Engineer: The target is the abasic site processing protein from Burkholderiales, possibly just one domain of it. The binder is a nanobody.
Target sequence: MCNRYETPDELAVQRYWQVGRQDATAPWPRGVFPRAPGPFIRRAREAAGYERELVVGQWGLIPWFAKEAKLKYPTNNARSEELEQKASYKEPWKRGQRCIIPAATFDEPNWETGHNVWWRFRRTDGDPWGLAGLWNTWTDKATGEVLESYTMLTINADEHPLMRRMHKPDPKASADHPDKRSVIPLDPSDFDRWLEGTPAQARALLRLAPVEVFDAGPASD
Starting nanobody sequence: QVQLVESGGGLVQPRGSLRLSCAASGFRLSDARNSWYRQAPGKEREMVSTITSIEEKMNYSDSVKGRFTISRDNAKNTVYLHMNSLKPEDTAVYYCNAKRFFDSPWGQGTQVTVSS

The two are predicted to dock like this:
């Protein structure tokens, strides 16, 4: 599971995705951890004159039924195979609330040496990651505050030559089903289809990225 | 104020060797994909060699494979091109490039001339 990533600079995000920022009040940190603010890109409303919009929200989706913004369980990752079965994610998925999460890098633990060595992942071509996600807008009934939040989608990576190497082995998992996970990098040519397509078109984009897309190795810090 | 400055070019005889250097300031080369390009008179700029940011995977054009080596010294924030077995067709201006997320700065170039 991805629990930390580095964002690109705001101007670089705006330039690469050709987006303007909504009237968001907070900047976001370069390093994003669960529940920290971070950028995401969603389909703009027609009245705004933009095809896409940049939004700042919490990395940890707040579902419609939440009583308060701070959940008792993590929602920064969502298994793409289980979206329609999970209460936190089925409504955002059904409503087409898809987003792109811009990232310069993401980190994953590697235990091949018997100890954790953080690995860092950058695109080989030098462009930013556009990671598949879902978003939600939640209103605090007590305060009236409107909060934006998002989750990063993951997919099974048991057969991916690189991503299967990540994470601590689960002693309860079988060798045949180690339950390895990968984030879902979108091809740039698929950004519009991911944001605007039908649910069937979007589900077809939930796939493992080719190994050669990843420029990865041990992070020295 | 990002900057790349190449050095190490010059006049050399065939089968000679040169080492080009590209020193970066204002950013870390290890955060970028680093490349050497060259441009001969009347020709388009062409890729010579690349090294990726994290894995440091090296790639070479067919015309230089086995003769040129790219390397990077992160402590000195410098990328090198080690050129051996030089040929007259290697005569060109050599440029350093760093592909970053939002820009792709270039150096001013350094001339390499291999006498015929």
């Amino acid at each position: 599971m991805c629990n930390r990533y580095e964002t690109p600079d705001e101007l670089a995000v705006q330039r690469y995705w050709q987006v303007g920022r909504q009237d968001a009040t907070a900047p976001w940190p370069r390093g994003v951890f669960p529940r920290a603010p971070g950028p995401f890109i969603r389909r703009a409303r027609e009245a705004a004159g933009y095809e896409r919009e940049l939004v700042v929200g919490q990395w940890g989706l707040i579902p419609w039924f939440a009583k308060e913004a701070k959940l008792k369980y993590p929602t920064n990752n969502a298994r793409s195979e289980e979206l329609e079965q999970k209460a936190s994610y089925k409504e955002p998925w059904k409503r087409g609330q898809r987003c792109i999460i811009p990232a310069a890098t993401f980190d994953e633990p590697n235990w091949e040496t018997g100890h954790n060595v953080w690995w860092r992942f950058r695109r080989t071509d030098g462009d930013p990651w556009g990671l598949a996600g879902l978003w939600n807008t939640w209103t605090d009934k007590a305060t009236g505050e409107v909060l934006e939040s998002y989750t990063m989608l993951t997919i099974n990576a048991d057969e991916h030559p690189l991503m299967r190497r990540m994470h601590k082995p689960d002693p309860k998992a079988s060798a045949d089903h180690p339950d390895k996970r990968s984030v879902i990098p979108l091809d740039p040519s698929d950004f519009d289809r991911w944001l605007e397509g039908t649910p069937a078109q979007a589900r077809a984009l939930l796939r493992l990225a080719p190994v050669e897309v990843f420029d990865a190795g041990p992070a020295s810090d | 104020q990002v900057q790349l400055v190449e050095s190490g070019g010059g006049l050399v005889q065939p089968r000679g060797s040169l080492r080009l250097s590209c020193a970066a300031s204002g950013f870390r080369l290890s955060d970028a994909r680093n490349s050497w390009y060259r441009q001969a008179p009347g020709k388009e700029r062409e890729m010579v060699s690349t090294i990726t940011s994290i894995e440091e995977k090296m790639n070479y054009s067919d015309s230089v494979k086995g003769r040129f080596t790219i390397s990077r010294d992160n402590a000195k924030n410098t990328v090198y091109l080690h050129m051996n077995s030089l040929k007259p067709e290697d005569t060109a201006v050599y440029y350093c490039n760093a592909k970053r997320f939002f820009d792709s700065p270039w150096g001013q170039g350094t001339q390499v001339t291999v006498s015929s």
How does the starting design sit?

Analyst: First, everything here, poses and outcomes alike, is a structure prediction model's opinion, not a lab measurement. Numbering simply counts along each chain, with no antibody scheme. All three binder loops touch the target. In CDR1, D31 forms a salt bridge with target R122, and R33 packs against target D125. In CDR2, I54 lies across target residues R120 to R122 and D215 to G217. Around it, T52 and the backbones of S53, I54 and E55 hydrogen-bond to D215, and S53's side chain bonds to R122. E55 also puts a negative charge near D215, which is negative too. In CDR3, K99 pairs with target D127, F101 packs on P8 and P128, and F102 packs on A12 while its backbone bonds to R15.

Engineer: Round one combines S53H and I54P in CDR2 with F101I in CDR3. True or false: together they would boost the predicted affinity for the target.

Analyst: False; predicted affinity goes down, and the starting design stays the current lead. S53 gives up its bonds to R122 and D215, I54 its broad apolar contact, and F101 its packing on P8 and P128. The model settles on no reliable placement for the replacements. Proline has no backbone NH to offer, which may hurt at 54, but the three edits can't be separated.

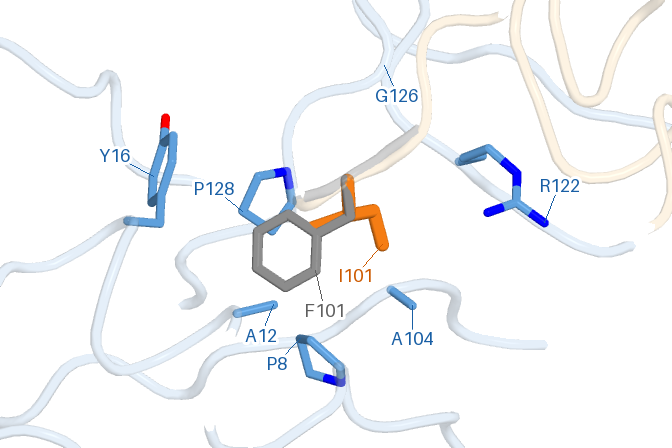
Close-up of F101I, laid onto the earlier design's pose, with the old side chain in gray, the new one in orange and target residues including P8, A104 and P128 in blue. In every panel, a dashed line is a polar contact in that particular model; the text follows the consensus of the predictions, so the two can differ.

Engineer: Next, K99S with F101N, both in CDR3. Good or bad for predicted binding?

Analyst: Bad, by the prediction, so the lead is unchanged. K99 has a salt bridge with target D127, and F101 packs on P8 and P128. Serine has no charge to offer D127, and asparagine is a polar stand-in for an aromatic ring beside two prolines. That plausibly explains the drop, though the new side chains have no trustworthy pose and the edits' shares are unknown.

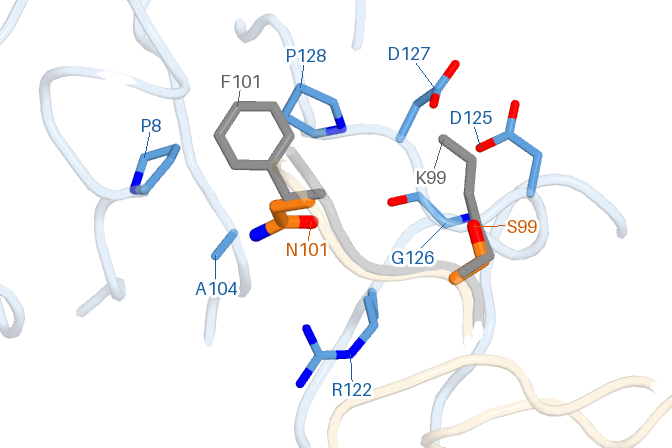
Close-up of K99S and F101N, laid onto the earlier design's pose, with target residues including P8, D127 and P128.

Engineer: Now a single edit between those two positions: R100N. Would it hurt how this binder is predicted to stick to the target?

Analyst: No, it should help, actually, and by a large margin in the predictions. R100N is carried forward in the current lead. The contacts don't explain the size of the gain: arginine only grazes target G126, and so does asparagine. The one listed change is elsewhere, a new hydrogen bond from D31's backbone to R122. Since the edit stands alone, the credit is its own, but the reason stays open.

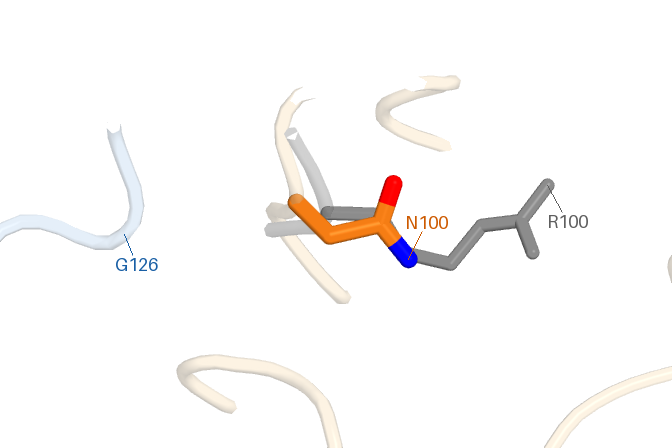
Close-up of R100N beside target residue G126.

Engineer: On that lead, I54L in CDR2 goes in with F101Y and F102D in CDR3. Would the trio tighten or loosen the predicted grip on the target?

Analyst: Tighten it, the model expects, and all three join the current lead. L54 keeps the backbone bond to D215 and most of isoleucine's packing, without F121 and G217. Y101 still packs on P8, A104 and P128, and its backbone now bonds to G126's backbone. The biggest change is at 102, where phenylalanine packed on D9 and A12. D102's side chain bonds to D9's backbone and forms a salt bridge with target R30, while its own backbone bonds to R15. Swapping a ring for a charge that R30 can pair with probably helps, even with D9's like charge close by, but no edit here is tested alone. D31's backbone bond to R122 is lost.

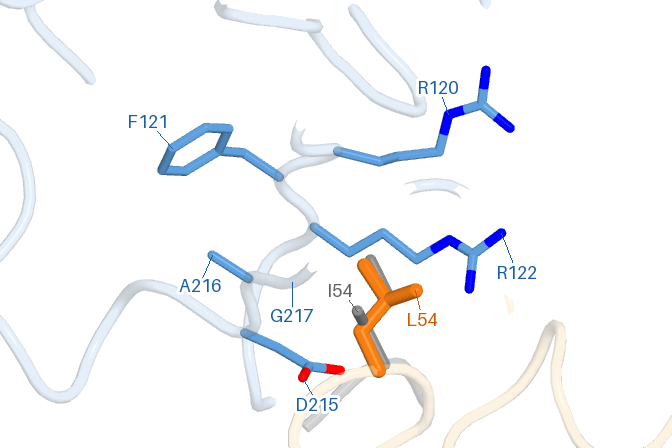
Close-up of I54L, with target residues including R120, F121, R122 and D215.

Engineer: Next, Y101F and D102V together in CDR3. Identify the impact on the predicted binding strength of this binder.

Analyst: Predicted binding strength decreases, by a lot, and the lead stands. F101 keeps tyrosine's packing and backbone bond, and adds contact with D127. V102 only skims A12 and R15, where D102 had its bond to D9 and its salt bridge with R30. Valine can make neither with its side chain, so that loss is the likelier culprit, though the pair was changed together.

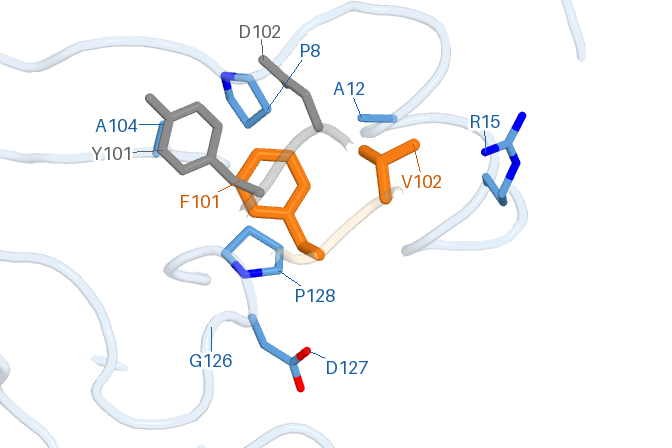
Close-up of Y101F and D102V, with target residues including P8, R15, A104 and P128.

Engineer: Then K99R with D102K. True or false: this pair would boost the predicted affinity for the target.

Analyst: False; predicted affinity goes down sharply, and neither edit is kept. K99 packs on G126 and pairs with D127; D102 pairs with R30. K99R preserves the positive charge, but D102K reverses a negative one near target R15 and R30, so repulsion is a reasonable suspect. Neither new side chain is placed with confidence, so this remains an inference.

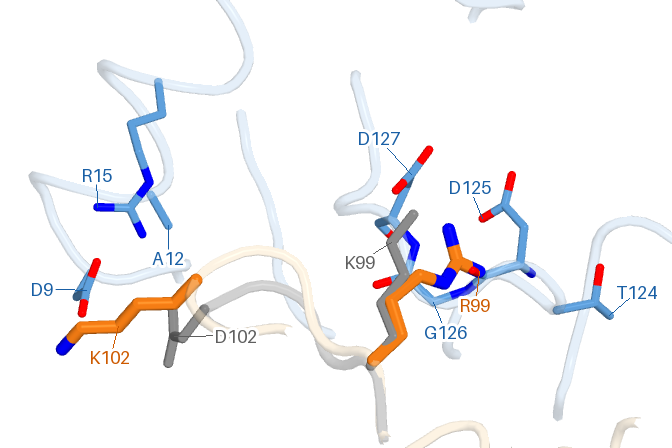
Close-up of K99R and D102K, laid onto the earlier design's pose, with target residues including D9, R15 and D127.

Engineer: S30Y in CDR1 comes with D102F, which restores the starting residue at 102. Good or bad for predicted binding?

Analyst: Bad, and far worse than the current lead in the predictions, so the lead holds. S30's backbone bonds to R122, and D102 holds D9's backbone and R30. Phenylalanine can't replace that salt bridge, while tyrosine brings much more bulk to 30. Either could matter; the model gives no dependable pose for the new residues.

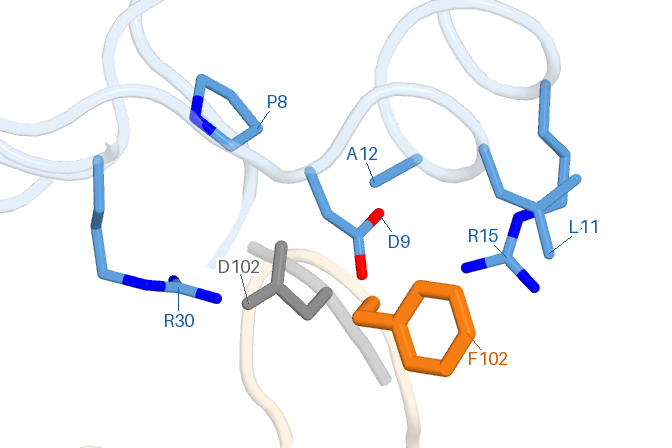
Close-up of D102F, with target residues including D9, A12, R15 and R30.

Engineer: R33V in CDR1 pairs with E55S in CDR2. Would they hurt how this binder is predicted to stick to the target?

Analyst: No, they should help, according to the model, and both enter the current lead. V33 still packs on D125, as arginine did. At 55, the backbone bond to D215 survives, and serine's side chain adds another to the same residue. Removing glutamate's negative charge from beside D215 likely eases repulsion, but R33V may contribute too. L54 also regains contact with F121.

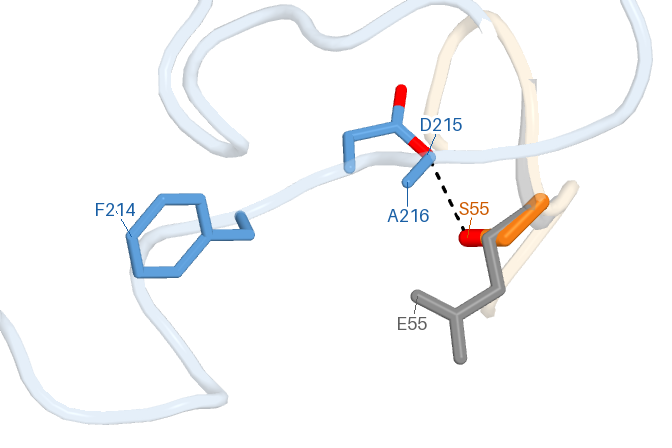
Close-up of E55S, with target residues F214, D215 and A216.

Engineer: V33I now, with Y101F again. Would they tighten or loosen the predicted grip on the target?

Analyst: Loosen it, and heavily, the model predicts; the lead is unchanged. Yet I33 still packs on D125, and F101 keeps every listed contact of Y101. Around R122, S30's backbone bond and D31's packing disappear, while D31 gains a backbone bond. Those shifts don't clearly account for so large a drop. The loss of tyrosine's hydroxyl is one possibility, unproven here.

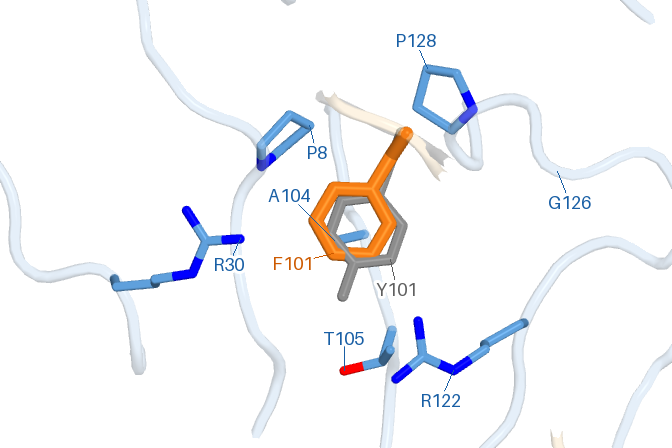
Close-up of Y101F, with target residues including P8, A104, G126 and P128.

Engineer: A three-way change: D31P, V33Q and Y101L. Identify the impact on the predicted binding strength of this binder.

Analyst: Predicted binding strength decreases, again by a wide margin, so none is adopted. D31 packs on R122 and pairs with its charge, V33 packs on D125, and Y101 packs on P8, A104 and P128. Proline has no charge for R122, which probably costs something. With no confident placement for any of the three, their shares can't be divided.

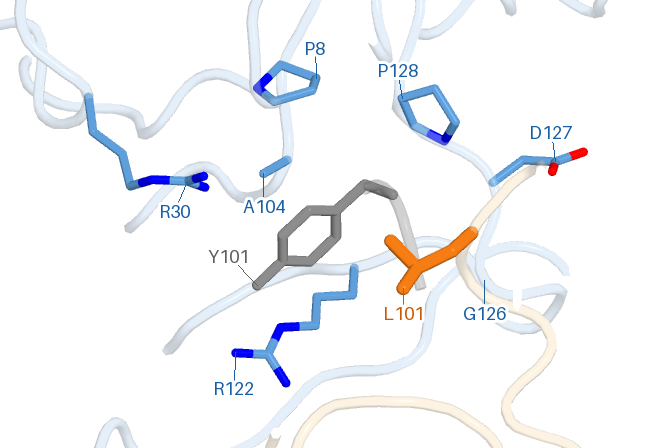
Close-up of Y101L, laid onto the earlier design's pose, with target residues including P8, A104 and P128.

Engineer: Y101W and D102M together. True or false: they would boost the predicted affinity for the target.

Analyst: False; predicted affinity goes down, and the lead remains. W101 actually gains packing, reaching D9 and A12 as well as tyrosine's old partners, and keeps the backbone bond to G126. M102 merely brushes D9 and R15. An uncharged methionine can't pair with R30, so extra aromatic surface at 101 apparently doesn't make up for what goes missing at 102.

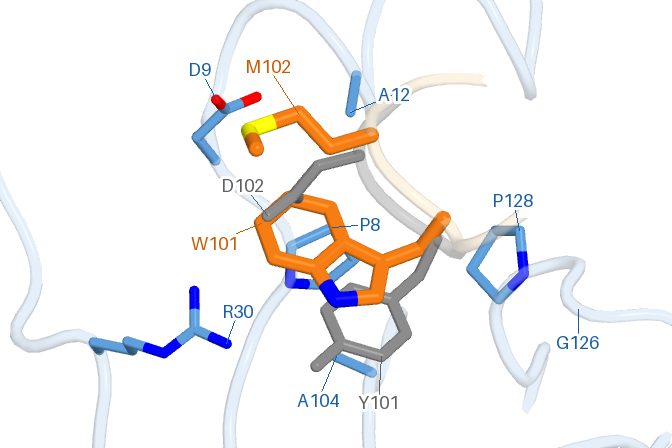
Close-up of Y101W and D102M, with target residues including P8, D9, A12 and R30.

Engineer: Y101T with D102W reverses the sizes. Good or bad for predicted binding?

Analyst: Bad, the predictions say, so the lead is kept. T101 still touches A104 and P128 and bonds to G126 through its backbone, but the smaller side chain loses P8. W102 makes only light contact with D9 and A12, with no salt bridge to R30. S30's backbone bond to R122 goes too. Both edits give something up, so the blame may be shared.

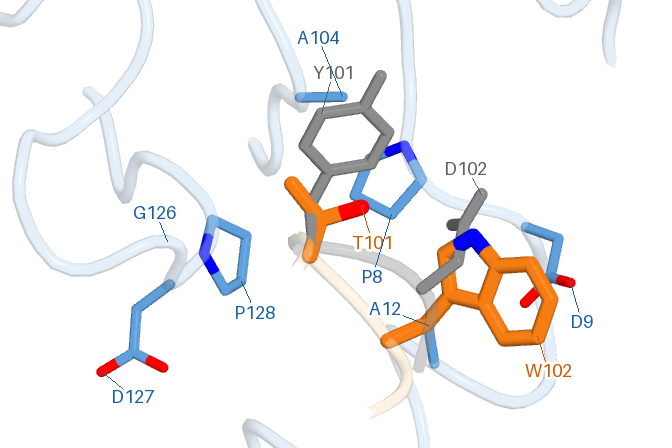
Close-up of Y101T and D102W, with target residues including P8, D9, A12 and P128.

Engineer: A lone edit in CDR2: L54I. Would it hurt how this binder is predicted to stick to the target?

Analyst: No, likely no real effect, so the lead keeps L54. Isoleucine exchanges contact with F121 for contact with G217, while R120, R122, D215, A216 and the backbone bond to D215 stay. The two side chains are similarly sized and equally greasy, which fits a tie.

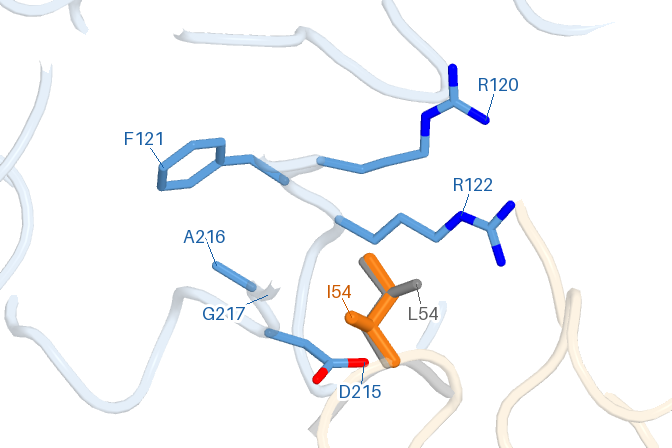
Close-up of L54I, with target residues including F121, R122, D215 and G217.

Engineer: Next door, S53Y by itself. Would it tighten or loosen the predicted grip on the target?

Analyst: Loosen it, very markedly in the model, and serine stays. Y53 packs on R122 and keeps its backbone bond to D215, but serine's side-chain bond to R122 is gone. So are D31's salt bridge and S30's backbone bond to that same arginine. New packing by V33 on G126 and T52 on T124 doesn't compensate. Tyrosine's bulk probably disturbs the cluster around R122.

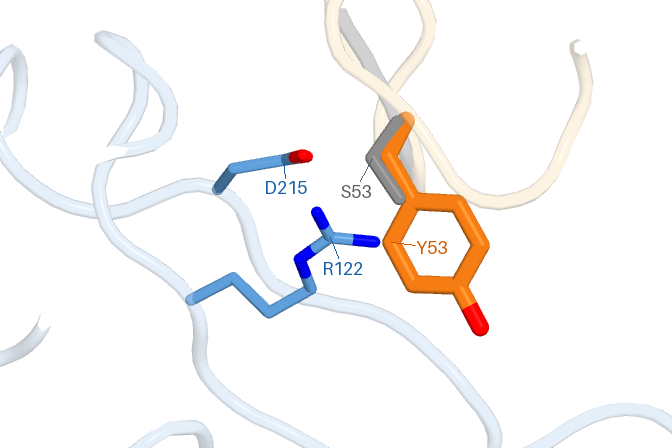
Close-up of S53Y, with target residues R122 and D215.

Engineer: D102N, also alone. Identify the impact on the predicted binding strength of this binder.

Analyst: Predicted binding strength is essentially unaffected, so the lead keeps D102. N102 still bonds to D9's backbone, adds a bond to D9 itself and touches A12. It gives up the salt bridge with R30, but also the like charge near D9. Those effects may roughly cancel.

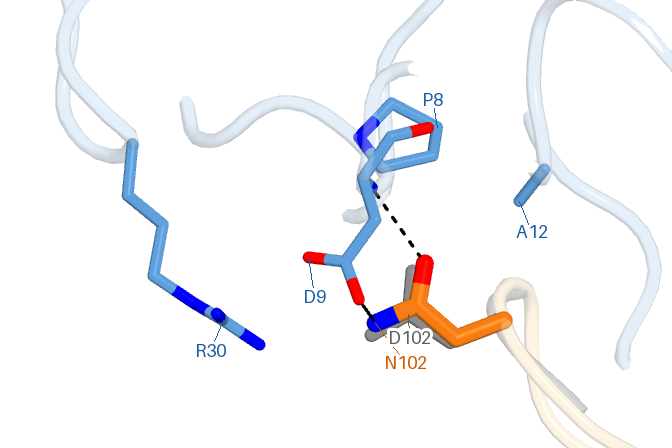
Close-up of D102N, with target residues P8, D9, A12 and R30.

Engineer: L54Y with Y101F. True or false: the pair would boost the predicted affinity for the target.

Analyst: False; predicted affinity goes down steeply, and the lead stands. Y54 gains a bond to R122 but loses F121, while S53's side-chain bond, S30's backbone bond and D31's packing, all on R122, vanish. F101 loses P8. A bulkier, more polar residue at 54 may crowd that arginine, but Y101F could share the blame.

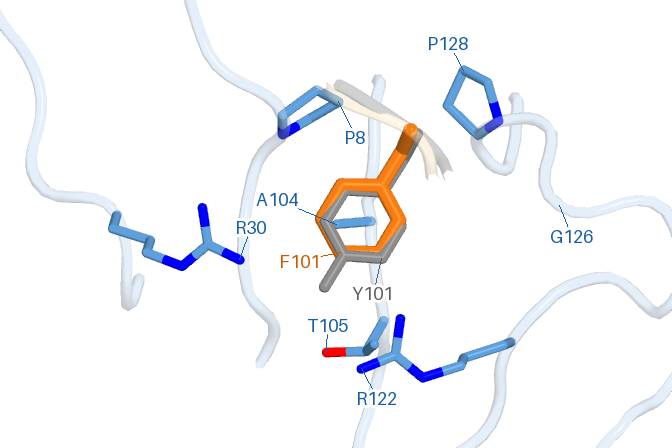
Close-up of Y101F, with target residues including P8, A104, G126 and P128.

Engineer: So which design finishes best?

Analyst: The one from the round with R33V and E55S. It differs from the start by R33V, I54L, E55S, R100N, F101Y and F102D, and is predicted to bind far better than the start.
Final nanobody sequence: QVQLVESGGGLVQPRGSLRLSCAASGFRLSDAVNSWYRQAPGKEREMVSTITSLSEKMNYSDSVKGRFTISRDNAKNTVYLHMNSLKPEDTAVYYCNAKNYDDSPWGQGTQVTVSS

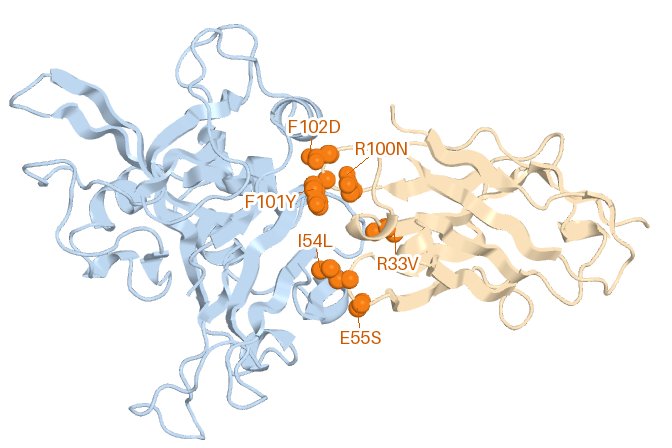
The whole final complex, with the target in pale blue, the binder in pale orange and the side chains that differ from the start as orange spheres.

Engineer: What does this target want from a binder?

Analyst: The predictions favor a small serine at 53, bonded to R122, with D31 pairing with the same arginine. Bulk at 53 is the clearest thing to avoid, since S53Y fails alone. Position 54 favors a mid-sized aliphatic: leucine and isoleucine tie, while proline and tyrosine appear only in losing combinations. At 55, serine looks better than a negative charge facing D215, though it was tested alongside R33V.

In CDR3, keep lysine at 99 for D127; its replacements lost, but always in company. Asparagine at 100 is strongly favored over arginine, for reasons the contacts don't show. Tyrosine is the favored choice at 101, against P8, A104 and P128, though it was never tested alone. At 102, choose a small polar side chain that reaches D9's backbone: aspartate and asparagine come out level, so the charge seems optional. Greasy or positively charged residues there appear only in combinations that lose to aspartate.